# Minibinder mutations at the surface of ribosomal protein bL9

Target, large ribosomal subunit protein bL9 from Pseudomonadota: MDIILLERINRLGQIGDIVSVKDGYARNFLLPKGKALRANEANKKFFETQRIKLEARNLECKNEAQKIAERLNGKSFIVVRSAGETGQLYGSVSTRDITDIITMDGFSIERNQIELNHPIKTIGLHPVTLNLHPEVQISVTIHVARSANEAQLQEEAKILTSVEATEIVQEQPLEENIG

Starting design, a 68-residue minibinder: SSAAELRREVMDRLIEEAFDMDDDERRSFAAEVMLQSLDKLPEDVDVTDFLDDLAEEFERRYRERRRQ

Here is the predicted structure of the unmutated complex.
């Protein structure tokens, strides 16, 4: 099936490009979601009448994403979970959990915007990339801890470790791994 | 990374997340995740074959697991 792209899709094409894909993929994932039109003469003419509007909408979406990025980039979000002695979670932190926490802080994001291939299953600081727009990517930190007090203490200890205690603290973990 | 590793990673994510979604949400999510994965796809791999293989495999695995 030949389709007209209504947005830039990396490795596939730019807005307005005509590309060939198999019918099943187009009918299930591209056409119903407004990412493409069937490449017939009527739709080619329709696309040209809409090109400026689609490009303006994309720029508007990018600008909104940039405003969110300025406020959200580098933020840390505390997630409290039960964990075993080794730091393994009894459950996990999924993209749904991350979406919920960020939305509660006043930012509208979707699960597909979170670059996370597997749920988080350990205690600690987990940098997570957010794809707010194809041209706007940021990083947030998901801090998984057993309690909010533990999370705060871990943040303070990390700052001290990075400035003062690097020489001493690094040797202790290596001894535990050997012994 | 290899296309096989990428396919496995994408499929694991899709299956992990699919079961708390309705049909429209699931298909929209899957489309976005599959398209985003193209950034990591080796240049010598056919994009349309890769996407079609992912889509068919995902539908197959989703149906099998739903029966259980």
């Amino acid at each position: 099936m030949d389709i007209i792209l209504l947005e830039r899709i990396n490795r596939l094409g730019q807005i307005g490009d005509i590309v060939s894909v198999k019918d099943g993929y187009a009918r299930n994932f591209l056409l119903p979601k407004g990412k493409a039109l069937r490449a017939n003469e009527a739709n080619k003419k329709f696309f040209e009448t809409q090109r400026i509007k689609l490009e303006a909408r994309n720029l508007e979406c990018k600008n909104e994403a940039q405003k969110i990025a300025e406020r959200l980039n580098g933020k840390s979000f505390i997630v409290v979970r039960s964990a075993g002695e080794t730091g393994q979670l009894y459950g996990s932190v999924s993209t749904r959990d991350i979406t919920d926490i960020i939305t509660m802080d006043g930012f509208s994001i979707e699960r597909n915007q979170i670059e996370l291939n597997h749920p988080i299953k350990t205690i600690g600081l987990h940098p997570v990339t957010l794809n707010l727009h194809p041209e706007v990517q940021i990083s947030v930190t998901i801090h998984v801890a057993r309690s909010a007090n533990e999370a705060q203490l871990q943040e303070e200890a990390k700052i001290l470790t990075s400035v003062e205690a690097t020489e001493i603290v690094q040797e202790q973990p290596l001894e535990e791994n050997i012994g | 990374s290899s296309a096989a590793e990428l396919r496995r990673e994408v499929m694991d994510r899709l299956i992990e997340e699919a079961f708390d979604m309705d049909d429209d949400e699931r298909r929209s999510f899957a489309a976005e995740v599959m398209l985003q994965s193209l950034d990591k796809l080796p240049e010598d791999v056919d994009v349309t074959d890769f996407l079609d293989d992912l889509a068919e495999e995902f539908e197959r695995r989703y149906r099998e697991r739903r029966r259980q």

The binder has three helices. Helix 1 meets target T95 and the stretch from R111 to P119. Helix 3 lies against target V21, K22, Y25 and F29. Helix 2 bridges these patches and runs on toward the target loop carrying I9, N10 and R11. All structures and binding outcomes here come from computation, not measurement.

## 1. D39N

D39N, late in helix 2, raises predicted affinity. Both aspartate and asparagine hydrogen-bond to target N10, so the benefit may come from removing a negative charge near target E115. Elsewhere, binder A55 and F58 gain contact with target Y25 and F29 respectively, while binder D20 loses its salt bridge to target R111. This becomes the working design.

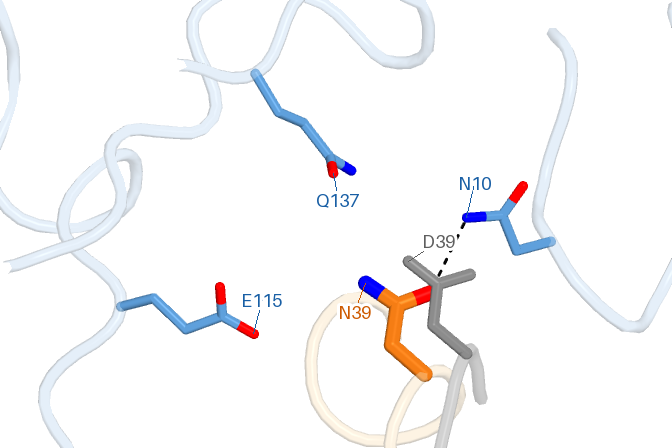
D39N, with the old side chain in gray, the new one in orange, and target N10, E115 and Q137 in blue. Throughout, dashed lines are the polar contacts of just the one model drawn; the text goes by what most predictions agree on, which may be fewer bonds.

## 2. E17K/D20N/L38F/D52E

Predicted affinity is far lower with E17K/D20N/L38F/D52E, and the binder cannot be placed reliably. Binder E17 in helix 1 had hydrogen-bonded to target T95 and paired with target R111, which a lysine would probably repel. Phenylalanine also adds bulk where binder L38 rested on target R11. Neither effect is isolated, and the candidate is dropped.

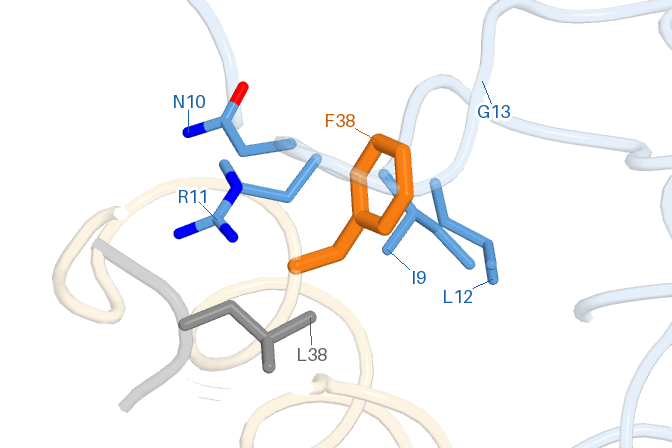
L38F, laid onto the earlier design's pose, beside target residues I9 to G13.

## 3. M21N/N39S

M21N/N39S is expected to hurt badly, leaving no dependable docking. Binder M21, in a loop, only grazed target R111, while binder N39 hydrogen-bonded to target N10. Serine may be too short to keep that bond, though losing methionine could also unsettle the binder's fold. The working design stays.

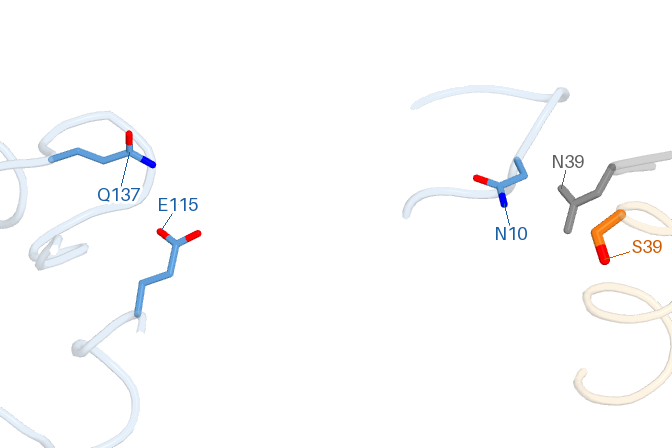
N39S near target N10, E115 and Q137.

## 4. R13A/E32Y/L35G/E59L

With R13A/E32Y/L35G/E59L, predicted affinity falls steeply and no convincing complex forms. Binder R13 had hydrogen-bonded to the backbone of target R111, I114 and L116, which alanine's side chain cannot do. Tyrosine gives up binder E32's salt bridge to target K35, and glycine removes the side chain that lay against target I9 and Y25. Any of these could contribute, and none is kept.

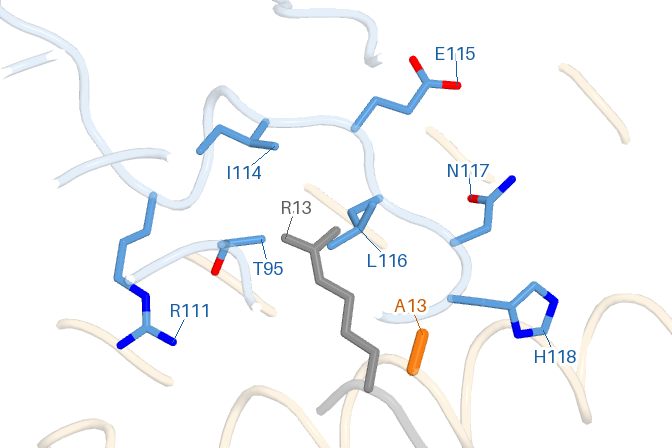
R13A with target T95, R111 and I114 to H118.

## 5. E17Q/Q36K/D49Y/A55F

E17Q/Q36K/D49Y/A55F lowers predicted affinity. Binder Q17 hydrogen-bonds to target R111 and L116, but lacks the glutamate's salt bridge and its bond to target T95. Binder K36 loses the hydrogen bond to the backbone of target N112, and Y49 cannot pair with target K22 as aspartate did. The larger F55 touches target N28 and F29 but leaves Y25. The lost polar contacts plausibly outweigh the gains, and the candidate is set aside.

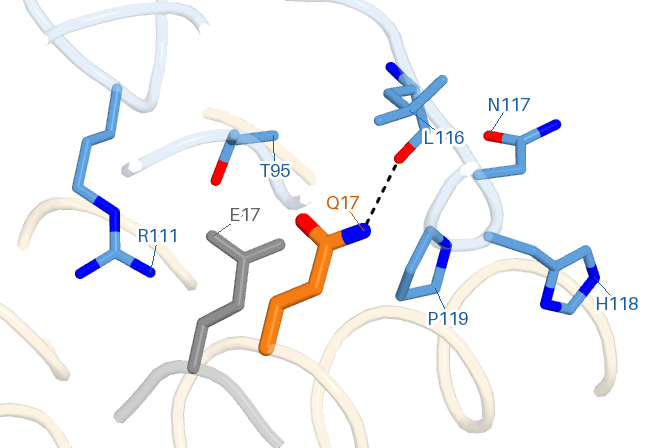
E17Q among target T95, R111 and L116 to P119.

## 6. F29Y/Q36N

The helix 2 pair F29Y/Q36N is expected to help. Binder Y29 sits against target R111 and N112, just as phenylalanine did. The shorter N36 keeps the hydrogen bond to the backbone of target N112 and shifts its other contact from target E115 to N131. Asparagine may fit more snugly, although the two mutations are not separated. Both enter the working design.

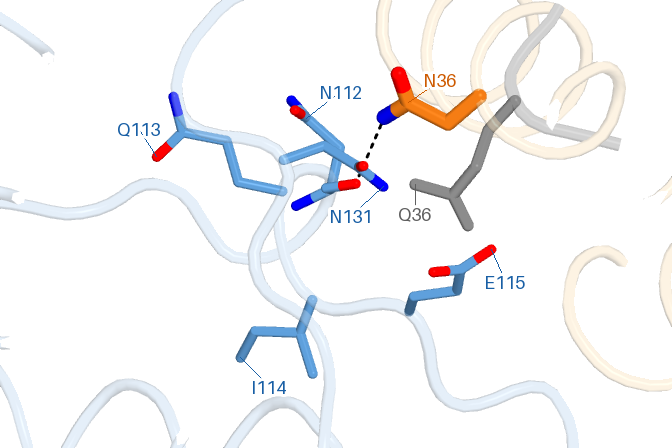
Q36N beside target N112 to E115 and N131.

## 7. L35P

On its own, L35P makes predicted affinity much lower, and the binder's position becomes uncertain. The leucine lay against target I9, Y25 and K35. Proline has no backbone NH to donate within a helix, so it probably distorts helix 2 where it crosses the site. Leucine stays for now.

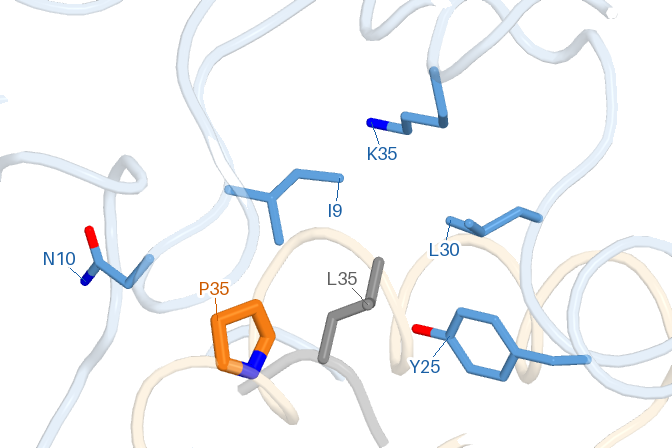
L35P facing target I9, N10, Y25, L30 and K35.

## 8. K40R

K40R leaves predicted affinity essentially unchanged. At the end of helix 2, either side chain forms a salt bridge with target E115. Arginine adds a hydrogen bond to target N117 without evident benefit, suggesting that the two positive residues serve equally well. The working design keeps lysine.

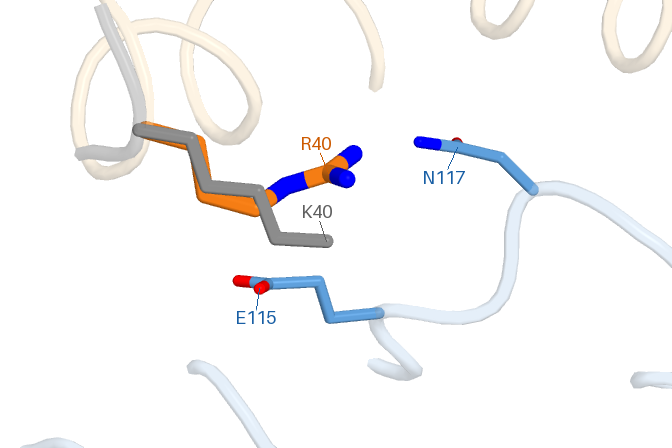
K40R with target E115 and N117.

## 9. E9F/A30E/N36D/N39F

E9F/A30E/N36D/N39F is expected to hurt severely, and no trustworthy binding arrangement emerges. Binder N36 had hydrogen-bonded to the backbone of target N112, and binder N39 to target N10 and N131. Aspartate lacks the amide donor, and phenylalanine's ring cannot replace those bonds. This is a likely cause, though the mutations near target N117 (E9F) and F29 (A30E) may contribute. The candidate is discarded.

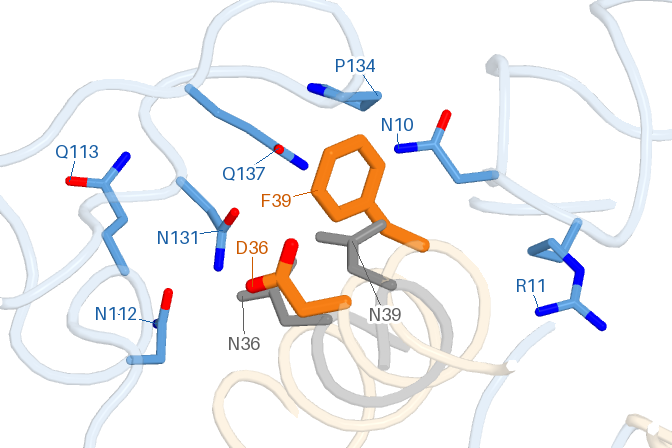
N39F and N36D, laid onto the earlier design's pose, near target N10, N112, N131 and Q137.

## 10. K40R/V45A/T48P/D52G

Predicted affinity is higher with K40R/V45A/T48P/D52G. Binder R40 keeps the salt bridge to target E115, and position 45 only brushes target R11 before and after. In helix 3, T48 and D52 had rested on target V21 and K22, which their replacements touch only lightly. Binder E43 gains a backbone hydrogen bond to target R11.

Since K40R alone was neutral, the gain probably involves the other mutations, but the contacts do not explain it well. All four are carried forward.

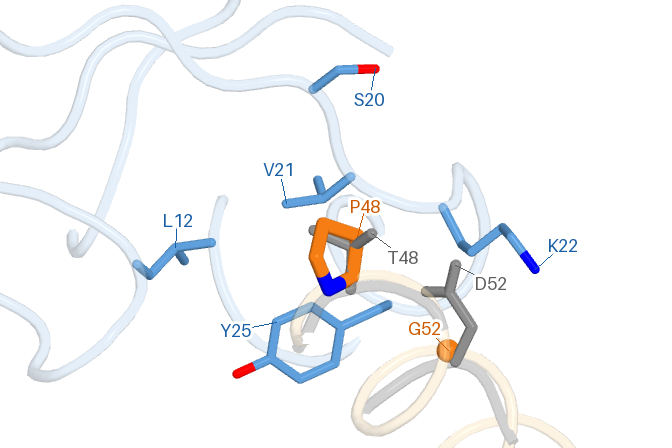
T48P and D52G opposite target L12, S20, V21, K22 and Y25.

## 11. D24E/N39D/A55L/F58L

D24E/N39D/A55L/F58L gives lower predicted affinity. Binder position 24 loses its backbone hydrogen bond to target K33, and L58 no longer reaches target F29, although L55 adds contact with target G24. Binder D39 keeps the bond to target N10 but trades N131 for Q137. The result agrees with candidate 1's preference for asparagine, without isolating it. The working design is unchanged.

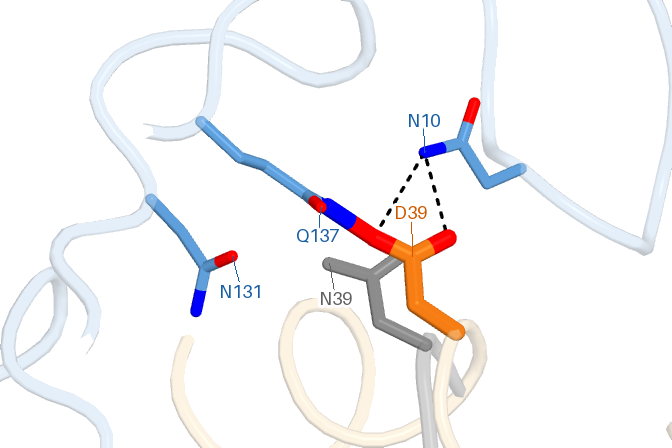
N39D with target N10, N131 and Q137.

## 12. D22P/Y29F/L35D

For D22P/Y29F/L35D, predicted affinity rises. Binder loop position 22 makes no lasting target contact either way, and restoring phenylalanine at 29 preserves the contacts with target R111 and N112. Binder D35 still touches target I9, and now also hydrogen-bonds to target Y25 and forms a salt bridge with target K35.

A carboxylate can engage the hydroxyl and amine around this spot, which leucine cannot. That is the most visible explanation, though proline may also steady the loop. The working design takes all three mutations.

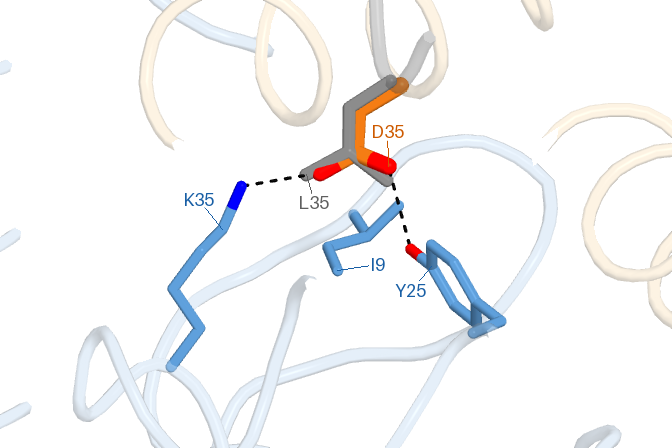
L35D among target I9, Y25 and K35.

## 13. R27M/F29Q/R40N/A55E

R27M/F29Q/R40N/A55E brings a large drop in predicted affinity, with no well-defined complex. Glutamate puts a charge where binder A55 met the rings of target Y25 and F29. The candidate also removes the binder's ring beside target R111 and N112, the salt bridge to target E115, and the arginine lying against target N28 and F29. The causes cannot be separated, and nothing carries over.

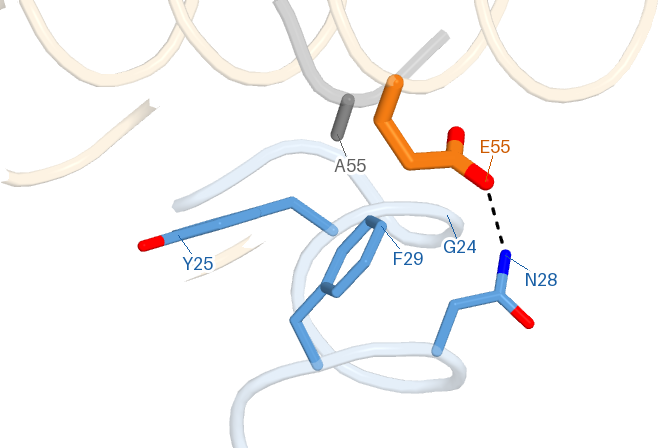
A55E beside target G24, Y25, N28 and F29.

## 14. R27K/S28V/D35K/D49E

The combination R27K/S28V/D35K/D49E is expected to hurt greatly, and its docking is unreliable. D35K is the main suspect, because it turns the salt bridge with target K35 into a meeting of like charges. The other mutations are chemically milder but also alter residues contacting the target: binder R27 at N28 and F29, S28 at K33, and D49 at K22. The working design stands.

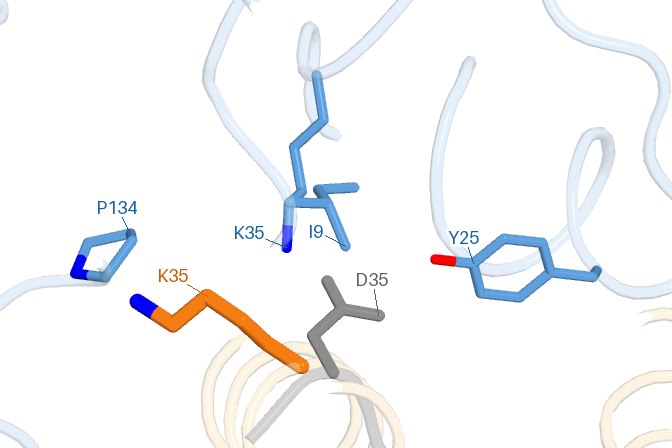
D35K, laid onto the earlier design's pose, near target I9, Y25, K35 and P134.

## 15. F29Y/D35P/R66K

Predicted affinity is far lower for F29Y/D35P/R66K, and the binder finds no clear placement. Tyrosine at binder position 29 was tolerated earlier, and binder R66 had no persistent target contact. Proline is therefore the likely cause, as in candidate 7, here also removing aspartate's bonds to target Y25 and K35. The candidate is not kept.

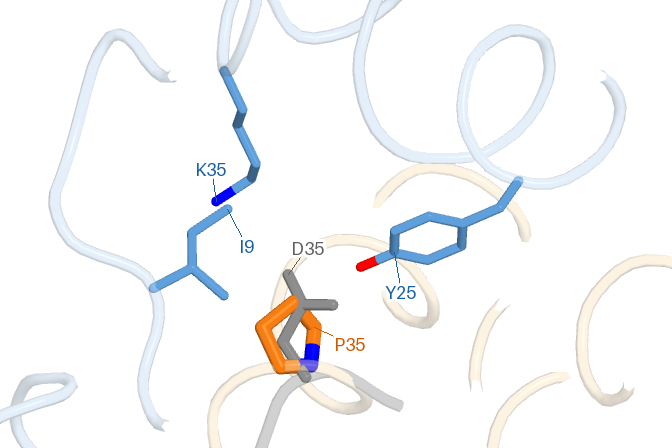
D35P with target I9, Y25 and K35.

## The best design and what bL9 favors

Candidate 12 is the best overall, with a confidently modelled interface and much higher predicted affinity than the start. Its net mutations are D22P/L35D/Q36N/D39N/K40R/V45A/T48P/D52G.

Final sequence: SSAAELRREVMDRLIEEAFDMPDDERRSFAAEVMDNSLNRLPEDADVPDFLGDLAEEFERRYRERRRQ

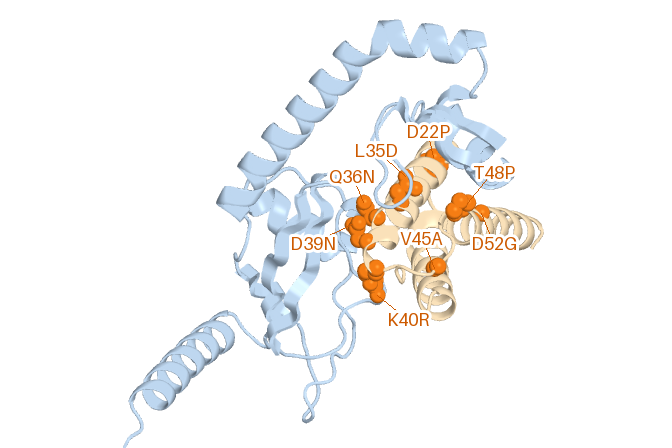
The final complex, with the target in pale blue, the binder in pale orange, and side chains that differ from the start as orange spheres.

The predictions favor a largely polar helix 2: aspartate at binder position 35 for target Y25 and K35, asparagine at 36 for the backbone of target N112, and asparagine at 39 for target N10 and N131. Binder position 40 takes lysine or arginine opposite target E115, and position 29 takes phenylalanine or tyrosine against target R111 and N112.

On helix 1, the favored designs keep R13 for the target backbone around R111 to I114, and E17 for target T95 and R111. On helix 3, they keep A55 and F58 against the target's Y25/F29 aromatic patch. These preferences rest on combined mutations and are less certain.

The clearest thing to avoid is proline at binder position 35, although the best design carries it at 22 and 48. More tentatively, the predictions disfavor positive charge at 17 or 35, larger or charged side chains at 55, and loss of the amides at 36 and 39.